Engineer: The target is a response regulatory domain-containing protein from Chloroflexota.

Target sequence: MTRTEKNKKKILLVEDEPIVGRLCTRILNAEGFEVDFVPDGRMAMRAVENTDYDLCVSDIRLPGLTGIELYERLKENKPELSLRMIFITGDTMNVNVRSFIQESGIPCLMKPFTPEKLVAAVKALLE

Starting minibinder: NPYRIEFRSPEERAEYERLLREARAMYRRKLKDDDFSDPENRRELDELAAYWAREKILKRRRAQ

In silico complex, binder last:
């Protein structure tokens, strides 16, 4: 038994595009993080009821419950997790989404992103 | 292939193919513990690289 098995950080990944979910999971697993991947915000809310996560990576655009709505619910129910959140996004952000990101200060990664950018963003929040 | 696109020019096709080669190298380095003699692992690598290359081309089209 190594000491690293007892201190793995757990990441919740919320992404409806399977290729992005697999990519992020593989990248983060390779860095020693545990990842639970769910495809929408409803399943993310179920996941946080059952597991204490150290960080959440979420697409802004999700079917049904959006990433911003997920964040707002986490602020109410899991406030520590809401302070360790990263958005991922494609190229199309409307004015309201851009304003929200600017005002909230939540880190945001533009797809496609390198493995290095994802890992750096995660490590910066978990220090 | 869901990440295949129709190219606007021979130059765009050449750029896509360059991006594809770069992405394969990038992901192969990150996922170095995978056995790439396994056809399933090769297929996944190709899919990841195709996704990267397509998204880069689409982003460049929007910037033009």
């Amino acid at each position: 038994m190594t000491r690293t098995e007892k201190n793995k950080k757990k990441i919740l990944l919320v992404e409806d595009e399977p290729i992005v979910g697999r990519l992020c999971t593989r990248i983060l697993n390779a860095e020693g993080f545990e990842v639970d991947f769910v495809p929408d915000g409803r399943m993310a809310m179920r996941a946080v009821e059952n597991t204490d996560y150290d960080l959440c990576v979420s697409d802004i655009r999700l079917p049904g419950l959006t990433g911003i709505e997920l964040y707002e619910r986490l602020k109410e129910n899991k406030p520590e997790l809401s302070l360790r959140m990263i958005f991922i996004t494609g190229d199309t952000m409307n004015v309201n989404v851009r304003s929200f990101i600017q005002e909230s200060g939540i880190p945001c990664l533009m797809k496609p992103f390198t493995p290095e950018k994802l890992v750096a963003a995660v490590k910066a929040l978990l220090e | 292939n869901p990440y295949r696109i129709e190219f606007r020019s021979p130059e765009e096709r050449a750029e896509y193919e360059r991006l594809l080669r770069e992405a394969r190298a990038m992901y192969r380095r990150k996922l170095k513990d995978d056995d790439f003699s396994d056809p399933e692992n090769r297929r996944e690598l190709d899919e990841l690289a195709a996704y990267w290359a397509r998204e880069k081309i689409l982003k460049r089209r929007r910037a033009q």

Analyst: None of these binders has been made or tested; all structures and outcomes are predictions.

Engineer: The first step mutates the binder: Y to W at position 27 and N to L at position 41. Y27 touches target L23 and P115; N41 has no steady partner. Does the variant lose affinity?

Analyst: Yes, predicted affinity falls, so the start remains the running best. W27 hydrogen-bonds to the target's F113 backbone and L41 meets target R26. But the binder shifts, and its L31 and D34 lose R26, which may outweigh those gains.

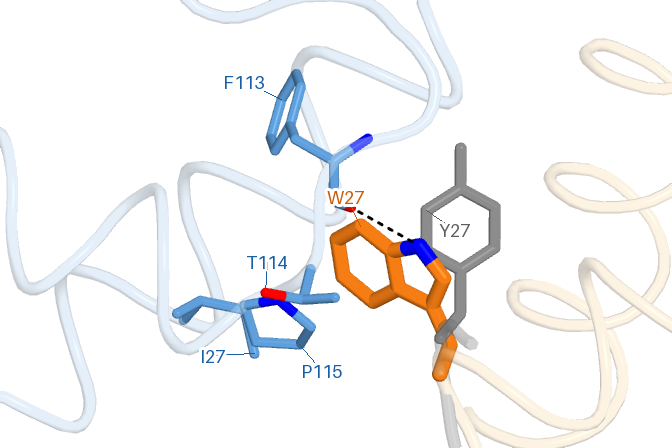
Y to W at position 27 near target I27, F113 and P115, with the old binder overlaid on the new pose (old side chain gray, new orange, target blue). Here and below, any dashes link polar atoms that lie close in one sampled model; only those that persist from model to model count as bonds in the text.

Engineer: Next is Y to W at position 27, K to Q at position 30 and L to F at position 31. K30 salt-bridges target E31; L31 touches target R26. Is that bad news for binding?

Analyst: Yes, predicted binding suffers, and the start stays. W27 keeps tyrosine's partners and F31 adds target L23, while Q30 loses target I27 and E31. No single mutation can be blamed.

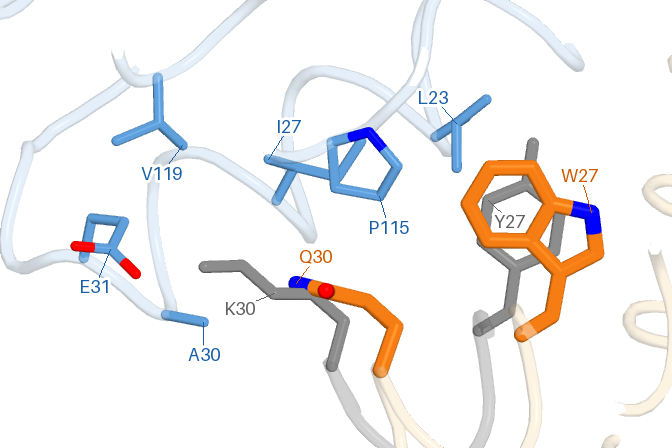
K to Q at position 30 and Y to W at position 27, near target L23, E31 and P115.

Engineer: Take K to Q at position 30, E to D at position 44 and L to F at position 48. In helix 2, E44 pairs with target R22 and R26; L48 touches target I19 and L23. Is this better than the running best?

Analyst: Yes, it's the better binder in the predictions, and carries forward. F48 adds target R22 and R26, while the salt bridges from position 30 to E31 and position 44 to R22 disappear. The ring's broader packing may more than compensate.

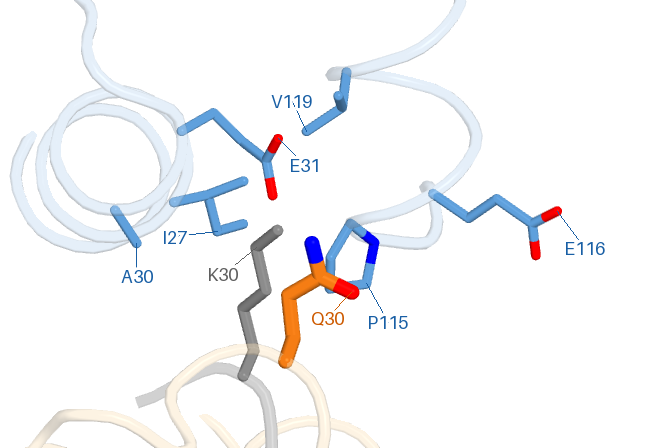
K to Q at position 30, near target I27, E31 and P115.

Engineer: Do F to L at position 48 and K to Y at position 59 make it stick better? K59 rests against target D91.

Analyst: No, predicted binding gets far worse, so neither stays. L48 gives up target R22 and R26, and Y59 finds no steady partner. Either loss could matter.

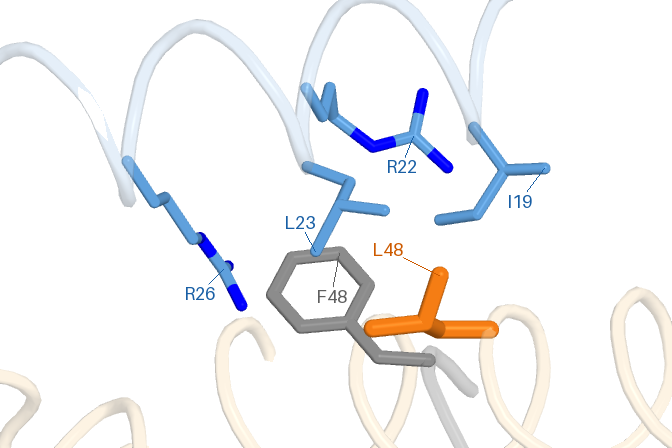
F to L at position 48, near target I19, R22, L23 and R26.

Engineer: Consider D to Y at position 44, E to L at position 47 and Y to N at position 51. The acids pair with target R26 and R22; Y51 covers target I19 and V20. Help, hindrance or neither?

Analyst: A large predicted hindrance, and discarded. The binder can't be placed reliably, so its contacts are unknown. Removing both charge pairing and an aromatic surface may be too much.

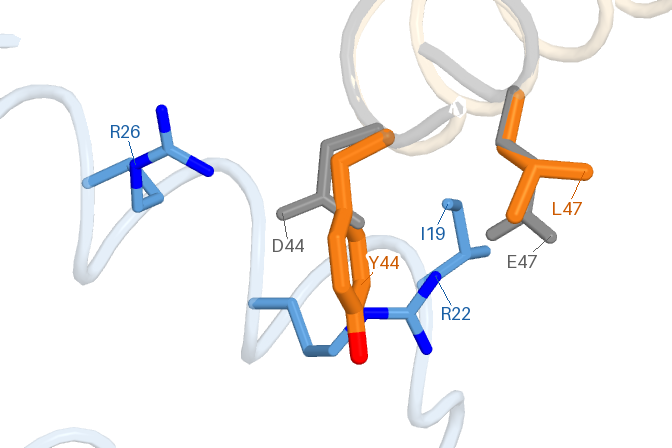
D to Y at position 44 and E to L at position 47, overlaid on the earlier pose near target I19, R22 and R26.

Engineer: Would Y to F at position 3, L to D at position 31 and W to L at position 52 hurt? The old residues touch target I19, R26 and the P112–T114 loop, respectively.

Analyst: Yes, they're predicted to hurt badly, and are dropped. No dependable pose emerges. Lost hydrophobic surface at positions 31 and 52 is one possible cause.

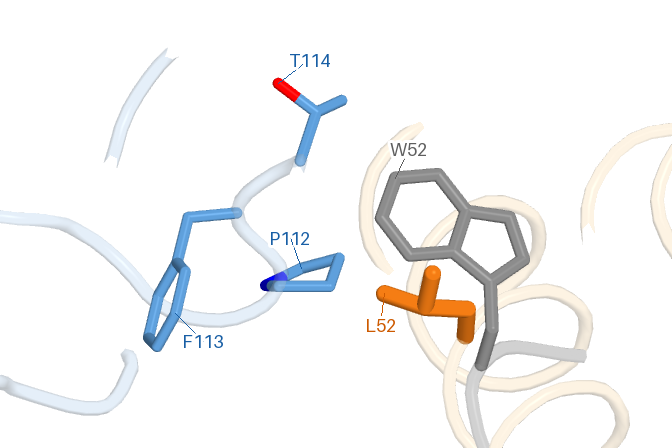
W to L at position 52, near target P112, F113 and T114.

Engineer: Now F to I at position 48, R to I at position 54 and E to L at position 55. R54 grazes target E17; E55 touches target P112. Is affinity lost?

Analyst: Yes, predicted affinity drops sharply, so the running best stands. L55 adds target K111 and I54 has no steady contact. I48 misses target R22 and R26, as leucine does, suggesting this site prefers a ring.

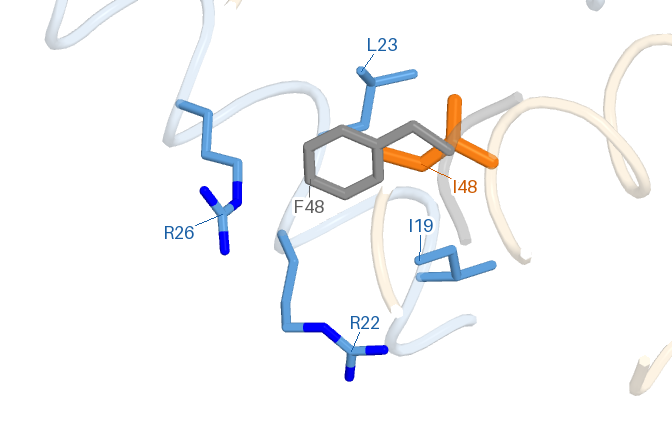
F to I at position 48, near target I19, R22, L23 and R26.

Engineer: This step combines Y to W at position 27, L to F at position 31 and W to F at position 52. On the target, Y27 touches L23 and P115, L31 touches R26, and W52 spans P112–T114. Bad news?

Analyst: No, good news: predicted binding rises, giving a new running best. W27 adds target R26 and I27, and F31 adds target I27 and A30. F52 keeps only P112, and binder F48 loses target I19, R22 and R26. Fuller coverage of the target helix may help, but W27 and F31 also appear in the poorer second step, so their value seems to depend on their neighbours.

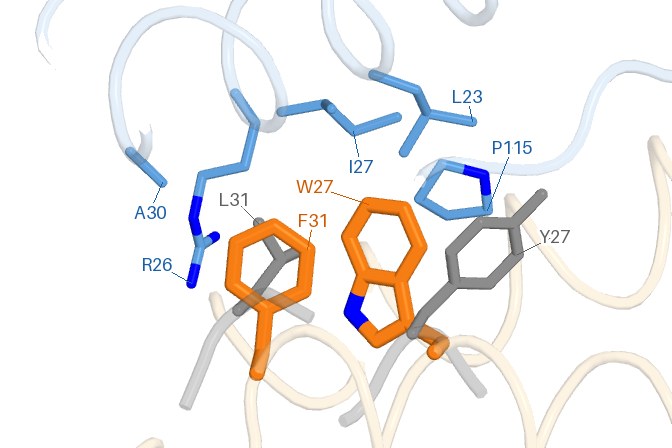
Y to W at position 27 and L to F at position 31, near target L23, R26, I27 and A30.

Engineer: Is the binder better with N to W at position 41, Y to T at position 51 and K to F at position 59? N41 now hydrogen-bonds to target R26, Y51 touches target V20, P112 and F113, and K59 brushes target M110 and K111.

Analyst: No, it's predicted to be far poorer, with no trustworthy pose, and isn't kept. Losing the ring at position 51 is again a suspect, though never isolated.

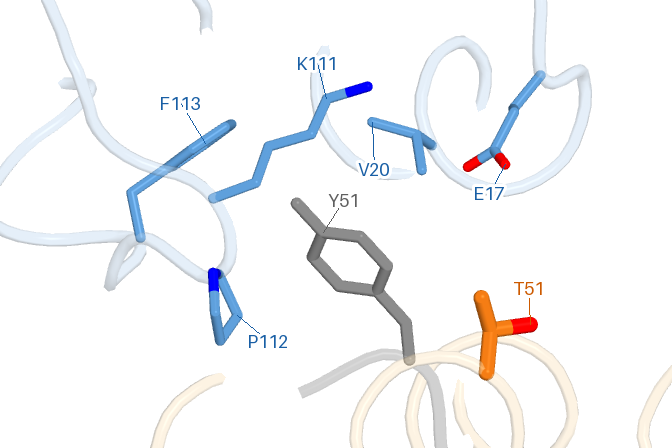
Y to T at position 51, near target V20, P112 and F113.

Engineer: Do Q to Y at position 30 and Y to W at position 51 make it stick better? Q30 hydrogen-bonds to target E31 and touches P115.

Analyst: Yes, predicted binding improves, and both carry forward. Y30 keeps those contacts and adds packing against target I27, E31 and E116. W51 keeps tyrosine's partners and adds target K111. Either larger side chain may bury more surface.

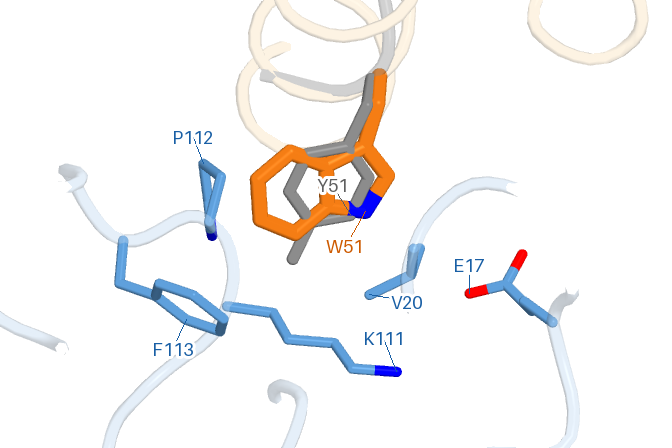
Y to W at position 51, near target V20, K111, P112 and F113.

Engineer: Your verdict on Y to F at position 3, F to Y at position 48 and E to Q at position 55? Y3 touches target I19, F48 now meets target L23 and P115, and E55 lies against target K111 and P112, near the like-charged E17.

Analyst: Neither help nor hindrance is predicted, so the running best stays. F3 retains I19, Y48 adds a hydrogen bond to the target's F113 backbone, and Q55 sheds both the repulsion and K111. Preserved ring packing may explain the tie.

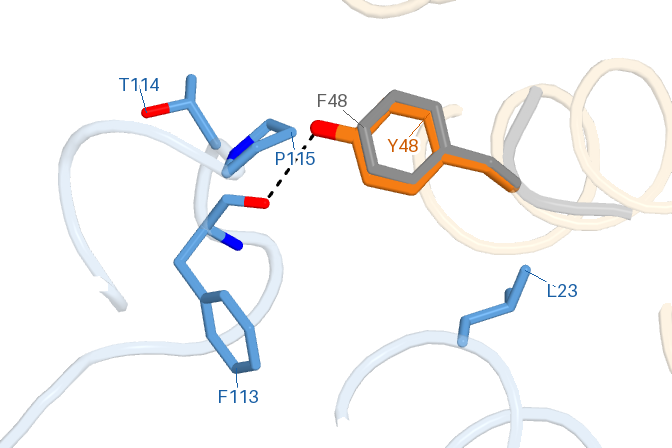
F to Y at position 48, near target L23, F113 and P115.

Engineer: Would M to H at position 26, F to I at position 52 and E to V at position 55 hurt? M26 touches target T114; F52 and E55 share target P112.

Analyst: Yes, they're predicted to hurt severely, leaving no reliable pose, and are rejected. All three positions face one target loop, and beta-branched isoleucine and valine might also destabilize the binder's helix 2.

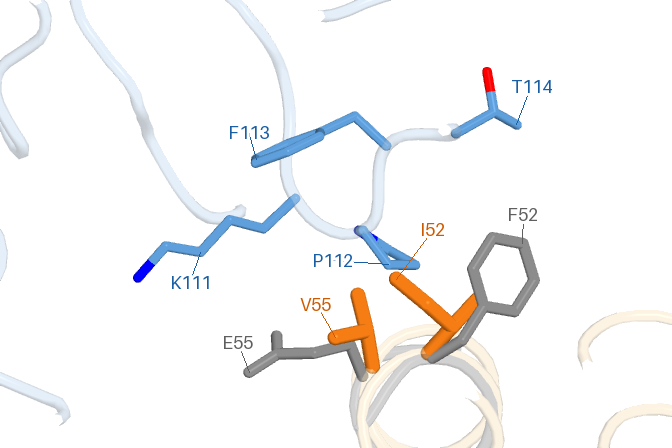
E to V at position 55 and F to I at position 52, overlaid on the earlier pose near target K111–T114.

Engineer: Next, P to F at position 2, F to Y at position 31 and D to Y at position 44. P2 touches target I19, F31 covers target R26, I27 and A30, and D44 bridges target R22 and R26. Does affinity fall?

Analyst: No, predicted affinity is preserved, and the running best stays. F2 only grazes I19, and Y31 trades I27 and A30 for target P115. Y44 lies against both arginines, perhaps replacing charge pairing with packing.

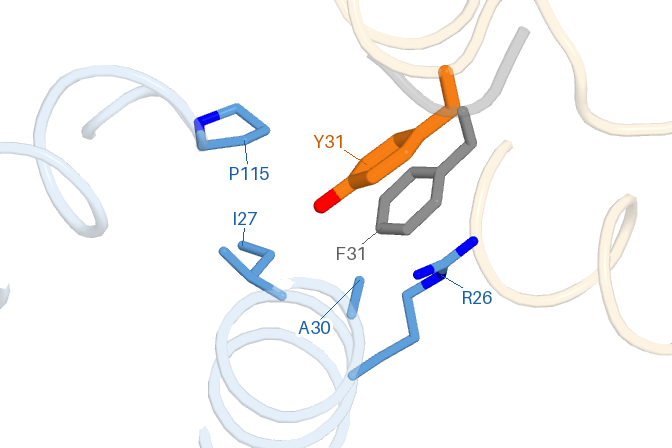
F to Y at position 31, near target R26, I27, A30 and P115.

Engineer: Are P to L at position 2 and Y to I at position 30 bad news? P2 meets target I19; Y30 reaches target I27, E31, P115 and E116.

Analyst: Yes, modelled binding suffers, so neither is kept. L2 loses I19, I30 loses I27 and E31, and binder W27 slips off P115. The losses may add up.

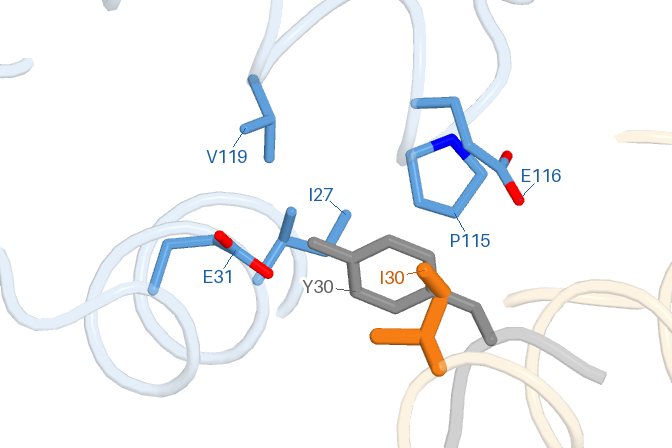
Y to I at position 30, near target I27, E31, P115 and E116.

Engineer: Do R to Q at position 43 and E to R at position 47 beat the running best? R43 sits near the like-charged target R22, which E47 salt-bridges.

Analyst: No, they're predicted to be on par, so nothing changes. Q43 removes one repulsion, while R47 replaces the bridge with another and adds target L23. These effects may cancel.

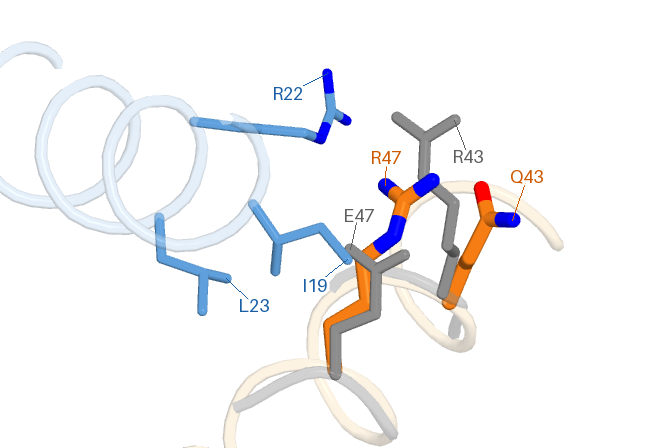
E to R at position 47 and R to Q at position 43, near target I19, R22 and L23.

Engineer: Does it stick better with Y to S at position 30 and F to Y at position 48? Y30 hydrogen-bonds to target E31; F48 touches target L23 and P115.

Analyst: No, predicted binding stays roughly level, and the running best holds. S30 keeps only P115, Y48 again bonds to the target's F113 backbone, and binder R62 gains target D91. Those gains may compensate, or Y30 may matter less than its contacts suggest.

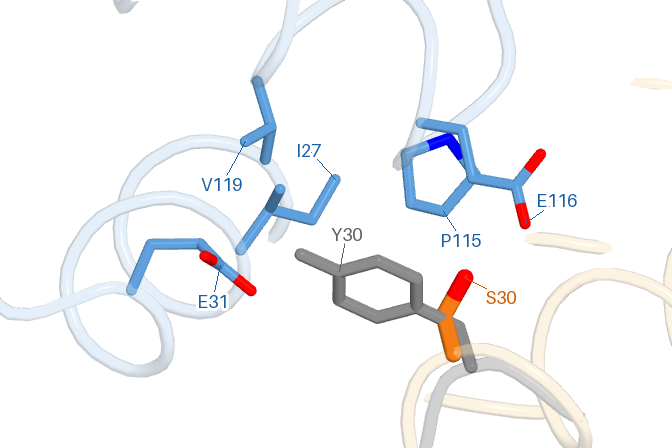
Y to S at position 30, near target I27, E31 and P115.

Engineer: Which design is best overall?

Analyst: The one from step ten, predicted to bind far better than the start, with a confidently modelled interface. It carries W27, Y30, F31, D44, F48, W51 and F52.

Final sequence: NPYRIEFRSPEERAEYERLLREARAMWRRYFKDDDFSDPENRRDLDEFAAWFAREKILKRRRAQ

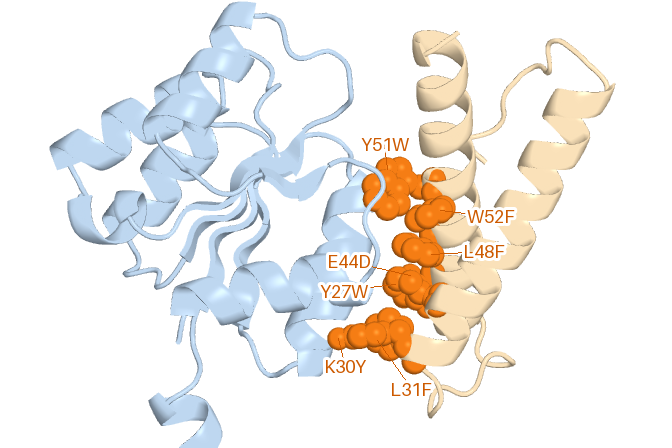
The final complex, with the target pale blue, the binder pale orange and side chains that differ from the start as orange spheres.

Engineer: What does this target want from a binder?

Analyst: The predictions favor aromatic coverage of the target's I19–E31 helix and K111–P115 stretch, though grouped mutations leave individual credit uncertain. On the binder, that means W27 and F31 against the helix, given suitable neighbours, F or Y at position 48, a large ring at position 51 between helix and loop, and a ring at position 52 on target P112.

Acids at binder positions 34 and 44 complement target R26, though tyrosine at 44 is tolerated in combination, as are serine at 30 and arginine at 47. The predictions argue against trading the rings at positions 48, 51 or 52 for aliphatic or small polar side chains: every variant that does so fares far worse.